The target is a HEAT repeat domain-containing protein from Actinomycetes.

Target sequence: MNQEVFGVEPLRLEIARHNWSLLRSFRGDASTLPAAVEALVCAGSDDKAREAYWRIDNVAMVQGRLSESVVPLTSCLLAGLPLAGEAARPYVFDLLAVIAGGHGDHVDSSVVGPVSAKECVRQMAECLPVFVDELFRRGNSSCVDILLMCAVFDPRLRNRVEAVFRSALQEPTCGPISDLIESSLADLD

Starting minibinder sequence: MKFKIGDSTILESENYKFNVYVKVSGDSVVIKVSAVPKDEYSPLALLSNVAAVAEIPLEKYKESLVEKAVKEMIKEIEENGIPDEILEVEVVK

Folding the sequences together gives this model.
């Protein structure tokens, strides 16, 4: 029990800060999310990462609609991101993008709890350079959505995110997602 | 009607309520259309009932292709009902 494996301690500490059984999800309480997040971050293969991903998406959120559990989930995903290997990393960014673009309306708060996408995006904005670097180095489309929503929720970031997107359009890694980036620039206006 | 990436939009036809969810997944834009009869609607029932999906490669993504795909899926469901198997629509060959 006290033989914690080095490398995942920051994630486990963040998980332990929350009482998941008191949080609502689309499948009752959120008590299954800690194991799913740890499984995702520790995944060594695409198959294992994808399996863990779906234990999070379909519980904390469904089809872009969020439950209150996404707030502590965001802090855990951000804590896990530096620990995630190559196989897991794209899925962690994908989940963060789903949360960033997610909707807190249309589902009764008595079922999914009070949802604060704004708080989730505020947490992501504290890590803004991570998303900028990932965008430029890998053309990761999830980072376009995350950066856009950071600028939507915090007008102080608008000029910086616009500059990032315009620079990304000149990067070969971002060629395949150029239409997505241009669409996101239009949304900032 | 426009559907932006990240959108989760509720629409109606004569007999059904729909949810249209548009998401980037890997190298594709994925469009999921969920449907329930109006008299069976609740938000959770709608979100649980994916009826049709389409994929557009990111490199070929256009909002007009998304709109066209959504219109085709909604029309098919209104005319023929919710299919027994999820309808997979090919948008770009």
């Amino acid at each position: 029990m006290n033989q914690e494996v080095f490398g995942v301690e920051p994630l486990r500490l963040e998980i332990a800060r929350h009482n998941w059984s008191l949080l609502r999800s689309f499948r009752g309480d959120a008590s299954t999310l800690p194991a799913a997040v740890e499984a995702l971050v520790c995944a060594g293969s695409d198959d294992k990462a994808r399996e863990a991903y779906w234990r999070i998406d379909n519980v904390a959120m469904v089809q872009g609609r969020l439950s209150e559990s996404v707030v502590p989930l965001t802090s855990c995903l951000l804590a896990g991101l530096p620990l995630a290997g190559e196989a897991a990393r794209p899925y962690v960014f994908d989940l963060l993008a789903v949360i960033a673009g997610g909707h807190g309306d249309h589902v009764d708060s008595s079922v999914v709890g009070p949802v604060s996408a704004k708080e989730c995006v505020r947490q992501m904005a504290e890590c803004l350079p991570v998303f900028v670097d990932e965008l430029f180095r890998r053309g990761n489309s999830s980072c376009v959505d995350i950066l856009l929503m950071c600028a939507v929720f915090d007008p102080r970031l608008r000029n910086r995110v616009e500059a990032v997107f315009r620079s990304a359009l000149q990067e070969p890694t971002c060629g395949p997602i150029s239409d997505l980036i241009e669409s996101s620039l239009a949304d900032l206006d | 009607m426009k559907f932006k990436i990240g959108d989760s939009t509720i629409l109606e036809s004569e007999n059904y309520k729909f949810n249209v969810y548009v998401k980037v997944s890997g190298d594709s834009v994925v469009i999921k259309v969920s449907a329930v009869p109006k008299d069976e609607y609740s938000p959770l029932a709608l979100l649980s009932n994916v009826a049709a999906v389409a994929e557009i490669p990111l490199e070929k993504y256009k909002e007009s292709l998304v709109e066209k795909a959504v219109k085709e899926m909604i029309k098919e469901i209104e005319e023929n009902g919710i299919p027994d198997e999820i309808l997979e629509v090919e948008v770009v060959k």

All structures and binding effects described here are computed predictions, not experimental measurements.

The first step, p.Asp7Arg in the binder's first strand, is expected to help binding. Asp7 only grazes target His103, whereas the arginine lies against target Gly101, perhaps because of its longer reach. Binder Ile5, Leu47 and Tyr61 also pick up contacts with target Leu180, Val62 and Asp179, respectively, while binder Gly6 and Ser8 give up backbone hydrogen bonds to target His103 and Arg65. This variant becomes the incumbent, the design on which further substitutions are made.

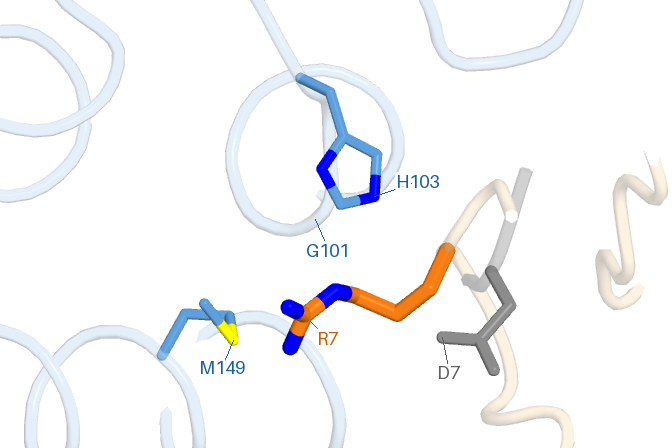
Binder p.Asp7Arg, with the old side chain in gray, the new one in orange, and target Gly101, His103 and Met149 in blue. The close-ups each come from a single predicted structure, whose polar contacts are dashed; the discussion ignores those that don't recur across predictions.

Combining p.Arg7Phe with p.Tyr21Ala is expected to hurt badly. In the incumbent, Arg7 meets target Gly101, and Tyr21, on the second strand, rests against target Gln63 and Gly64. The variant cannot be placed reliably on the target. Alanine probably leaves a gap where the ring covered that loop, but the phenylalanine may share the blame.

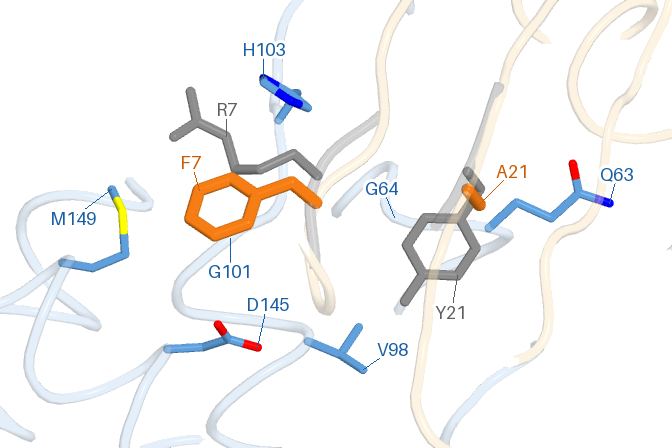
Binder p.Arg7Phe and p.Tyr21Ala, with target residues including Gln63, Gly64, Gly101 and His103.

On the second strand, p.Lys23Leu is also expected to hurt severely. Binder Lys23 forms a salt bridge with target Asp94, hydrogen-bonds to target Tyr53 and leans on target Val98. With leucine, no dependable binding mode emerges. Leucine offers hydrocarbon but no charged amine, which suggests that the polar interactions are what matter here.

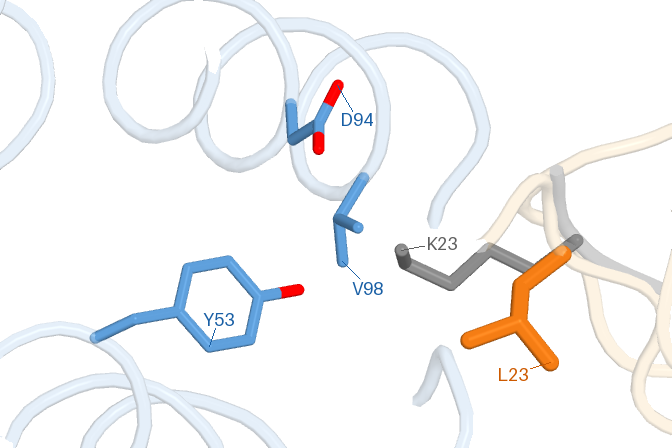
Binder p.Lys23Leu beside target Tyr53, Asp94 and Val98.

The next step, p.Asn19Asp on the same strand, is expected to hurt. Binder Asn19 hydrogen-bonds to target Arg65; the aspartate makes that a salt bridge and adds a hydrogen bond to target Gln63. Locally this looks attractive, but binder Ile10 loses its contact with target Arg65, binder Lys4 loses its packing against target Asp187, and binder Ser8 changes how it bonds to target His103. These shifts may outweigh the new charge pair, and Asn19 stays.

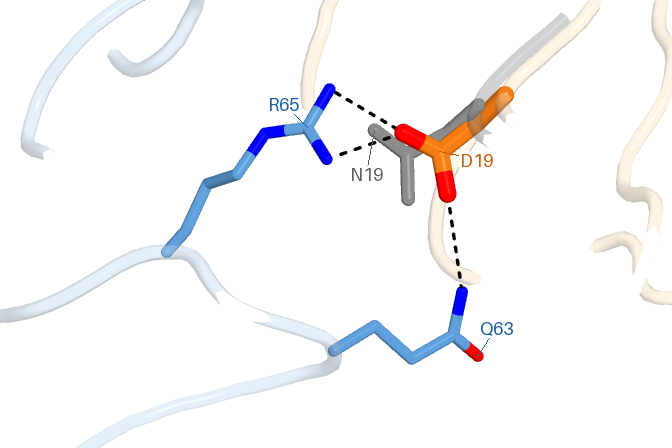
Binder p.Asn19Asp with target Gln63 and Arg65.

In a binder loop, p.Tyr61His is expected to hurt a great deal. The tyrosine sits against Asp179 and Leu180 on a target helix, and the histidine variant has no well-defined position on the target. A smaller, more polar ring plausibly covers that patch less well.

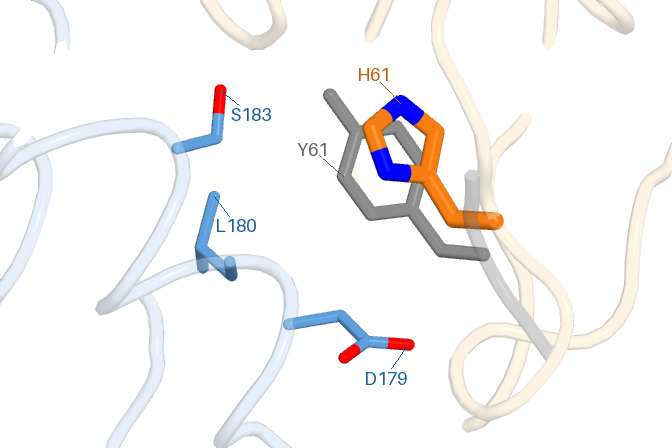
Binder p.Tyr61His near target Asp179, Leu180 and Ser183.

Changing the first strand with both p.Arg7Thr and p.Ile10Lys is expected to hurt markedly. Binder Arg7 contacts target Gly101, and binder Ile10 lies against target Arg65 and His106; with both replaced, the modelled complex becomes unreliable. A lysine near target Arg65 could be repelled, though this step cannot separate that effect from the loss of the binder's arginine.

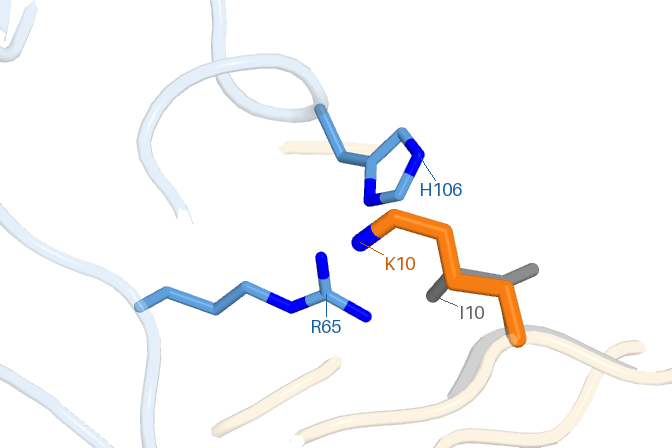
Binder p.Ile10Lys, laid onto the incumbent's pose, with target Arg65 and His106.

Together, p.Tyr21Met and p.Leu47Phe are expected to hurt sharply. Binder Tyr21 covers target Gln63 and Gly64. Leu47, in the binder's first helix, nestles against target Val62, Gln63 and Arg65, and its backbone hydrogen-bonds to that glutamine. The variant gives no trustworthy contacts to compare. Methionine may be a poor stand-in for a flat ring, phenylalanine may crowd the loop, or both.

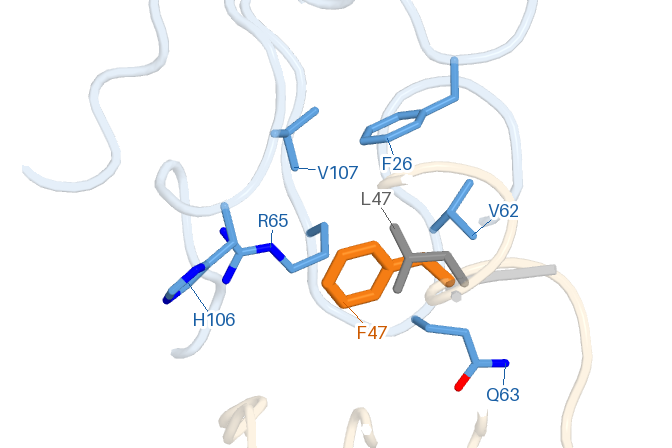
Binder p.Leu47Phe among target Phe26, Val62, Gln63, Arg65, His106 and Val107.

The pairing of p.Ser8Ile with p.Tyr21Ile is likewise expected to hurt greatly. Ser8, on the binder's first strand, hydrogen-bonds to the backbone of target Gln63 and uses its own backbone to bond to target His103. The isoleucines remove both its hydroxyl and the ring of binder Tyr21, and no convincing complex results. Each replacement of Tyr21 so far fares poorly, but always alongside another substitution, so the case for the ring is circumstantial.

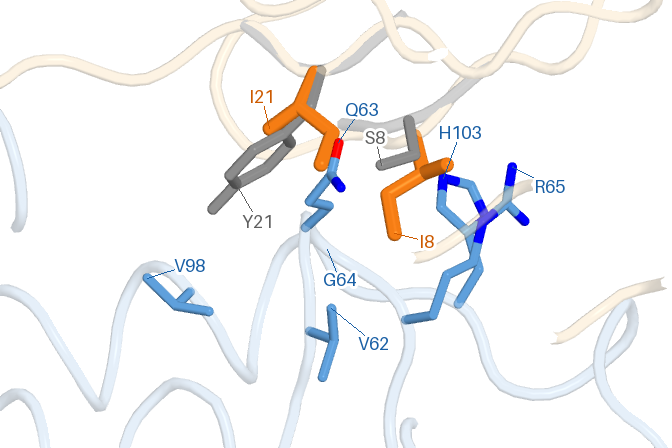
Binder p.Ser8Ile and p.Tyr21Ile, laid onto the incumbent's pose, with target residues including Gln63, Gly64, Arg65 and His103.

Introducing p.Arg7Lys with p.Asn19Glu is expected to hurt heavily. The incumbent uses Arg7 against target Gly101 and Asn19 against target Arg65, while the variant's placement is uncertain. Lysine keeps the charge but lacks the broad guanidinium group. Glutamate again puts an acid at binder position 19, which echoes the aspartate result without proving the same cause.

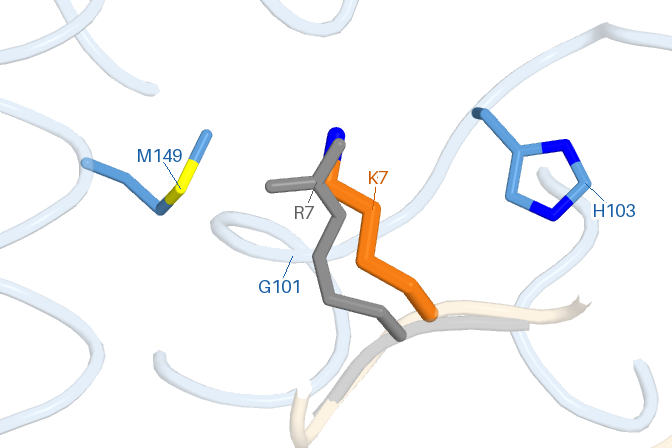
Binder p.Arg7Lys with target Gly101, His103 and Met149.

On its own, p.Ser8Asn is expected to hurt severely. The binder's serine bonds to the backbone of target Gln63 and to target His103, but with asparagine the binder finds no clear seat. Polarity alone is apparently not enough. The likely requirement is a small hydroxyl side chain close to the target backbone, which also fits the earlier isoleucine variant.

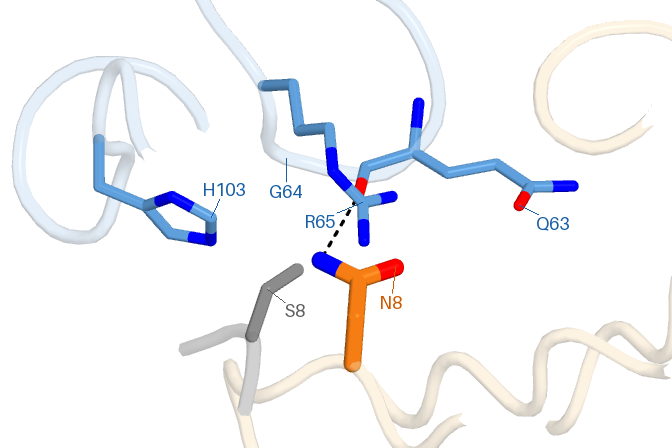
Binder p.Ser8Asn beside target Gln63, Gly64, Arg65 and His103.

The step that joins p.Ile10Glu with p.Ser48Asp is expected to help. Binder Ile10 touches target Arg65 and His106; the glutamate stays against the histidine and hydrogen-bonds to it. In the binder's first helix, Ser48 has no consistent partner, whereas Asp48 forms a salt bridge with target Arg27. Binder Arg7 also shifts from target Gly101 to His103, and binder Asn19 gains a hydrogen bond to target Gln63. Acids seem to suit these arginine- and histidine-bearing loops, though neither substitution can be credited alone. Both pass into the new incumbent.

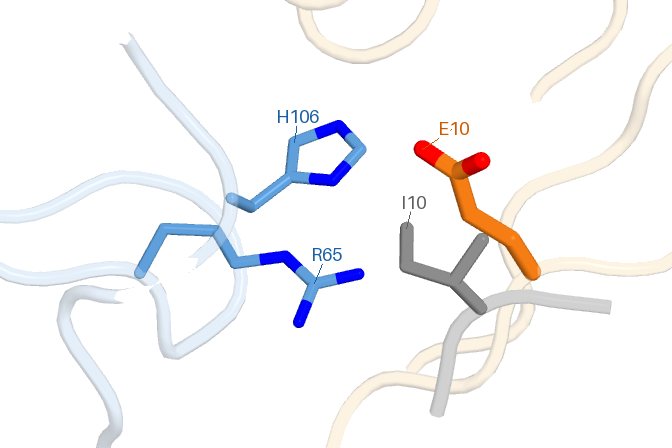
Binder p.Ile10Glu with target Arg65 and His106.

In the binder's loops, p.Ile5Tyr with p.Tyr61Leu is expected to make little difference. In this incumbent, Ile5 only brushes target Asp145 and Leu180, and Tyr61 is in marginal contact with target Asp179 and Leu180. The new Tyr5 settles against target Leu180, while Leu61 makes no lasting contact and binder Glu63 loses its hydrogen bond to target Ser183. One ring may compensate for the other, which could explain the contrast with p.Tyr61His. Neither substitution is kept.

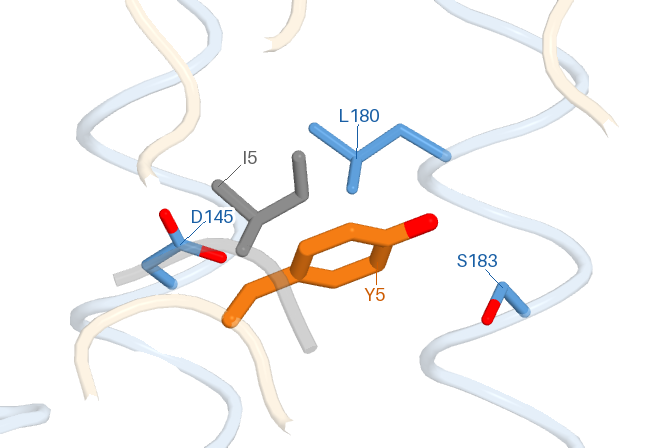
Binder p.Ile5Tyr near target Asp145, Leu180 and Ser183.

Back on the second strand, p.Val24Thr is expected to help. The valine makes only glancing contact with target Asp94 and Ser141. Threonine fits against target Ser141 and Leu180 and hydrogen-bonds to target Asp145. It keeps valine's branched shape while trading a methyl for a hydroxyl, which probably suits this partly polar helical surface. Thr24 joins the incumbent.

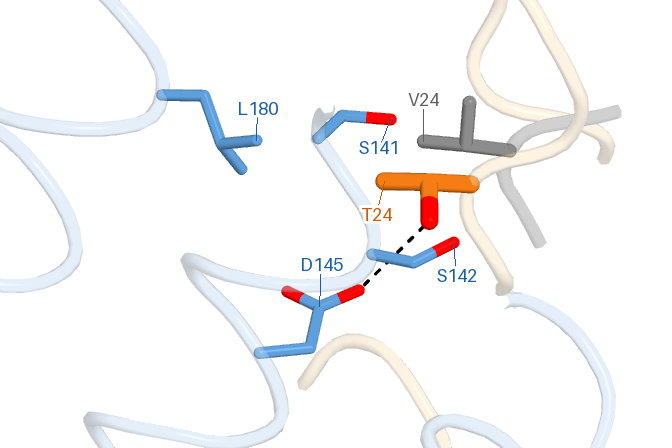
Binder p.Val24Thr with target Ser141, Ser142, Asp145 and Leu180.

In the first helix, p.Leu47Thr is expected to hurt. The backbone hydrogen bond to target Gln63 survives, as does contact with target Arg65, but the side chain now lies against target Val62 instead of Gln63. Threonine presumably fills the space less well, and its branching is less favorable in a helix. Leu47 is retained.

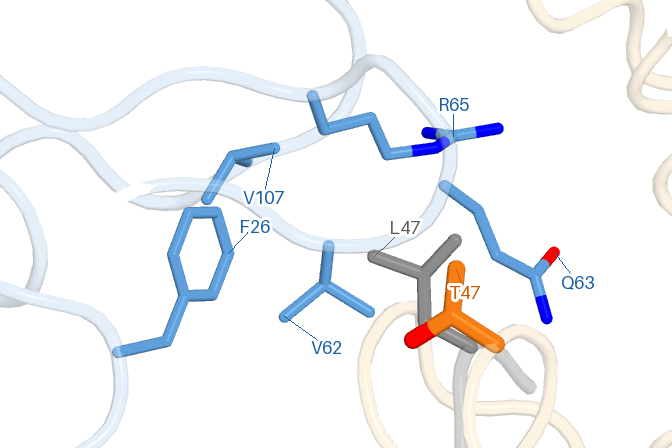
Binder p.Leu47Thr among target Phe26, Val62, Gln63, Arg65 and Val107.

At the neighboring position, p.Asp48Glu is expected to be roughly neutral. Either acid forms the salt bridge with target Arg27, so charge seems to matter more than length. The incumbent keeps Asp48.

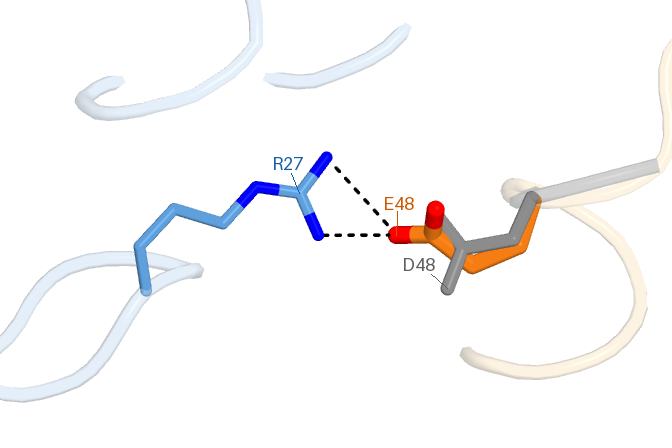
Binder p.Asp48Glu and target Arg27.

The charge reversal p.Glu59Lys, in a binder loop, is expected to leave binding about the same. Both residues rest against target Pro176, although the main-chain hydrogen bond to that proline is absent with lysine. The contact appears indifferent to charge, and Glu59 remains.

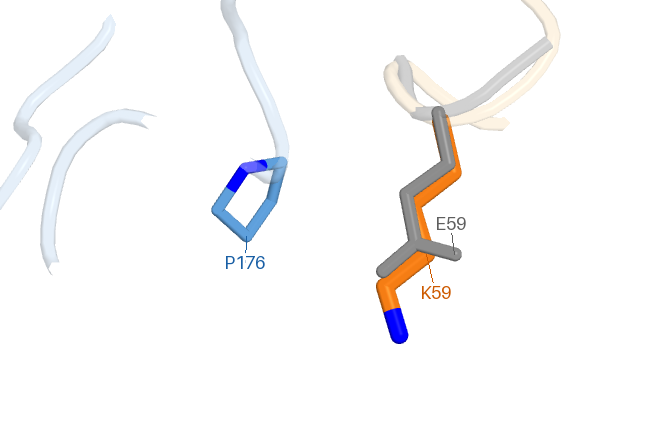
Binder p.Glu59Lys beside target Pro176.

Another loop substitution, p.Lys4Gln, is expected neither to help nor to hurt appreciably. Binder Lys4 forms a salt bridge with target Asp187 in the starting design, but hardly reaches it in the incumbent. Glutamine has no persistent partner, so there is probably little to lose or gain. The incumbent stands.

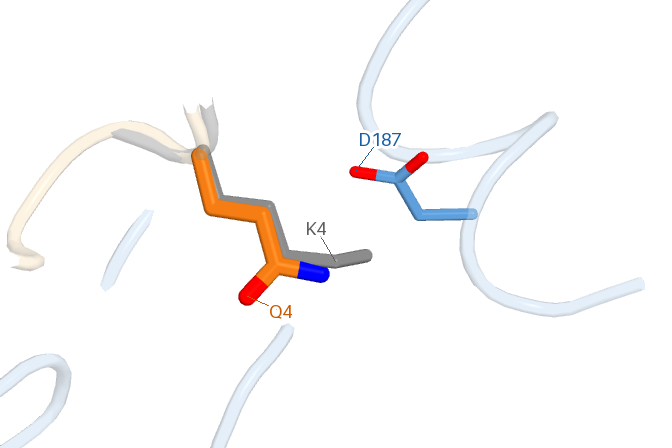
Binder p.Lys4Gln with target Asp187.

The best design of the series carries p.Asp7Arg, p.Ile10Glu, p.Val24Thr and p.Ser48Asp. It is predicted to bind far better than the start, and its interface is modelled with confidence.

Final minibinder sequence: MKFKIGRSTELESENYKFNVYVKTSGDSVVIKVSAVPKDEYSPLALLDNVAAVAEIPLEKYKESLVEKAVKEMIKEIEENGIPDEILEVEVVK

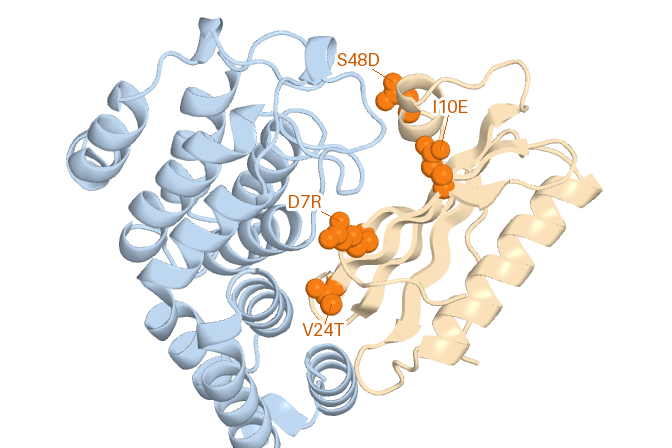
The whole final complex, with the target in pale blue, the binder in pale orange and side chains that differ from the start as orange spheres.

The predictions favor a binder that fits closely around the target loop from Val62 to Arg65. On the binder, that means a small hydroxyl at Ser8, a neutral amide at Asn19, a medium-sized hydrophobic side chain at Leu47 and probably an aromatic ring at Tyr21, with Ser34 also hydrogen-bonding to target Gln63.

Around that center, they favor matched polar partners: binder Lys23 for target Asp94, binder Thr24 for target Asp145, and binder Arg7 for target His103 and the backbone of target Gly101. Acids at binder positions 10 and 48 are favored as a pair, though only the latter's salt bridge to target Arg27 stands out in the final interface. Hydrophobic cover comes from binder Leu44 on target Phe26, and from binder Leu58 and Tyr61 around target Leu180. Binder positions 4 and 59 tolerate the replacements tried.

The predictions argue against enlarging binder Ser8, removing the amine of Lys23, putting threonine in place of Leu47 or histidine in place of Tyr61, and making position 19 acidic, even when that offers a new salt bridge.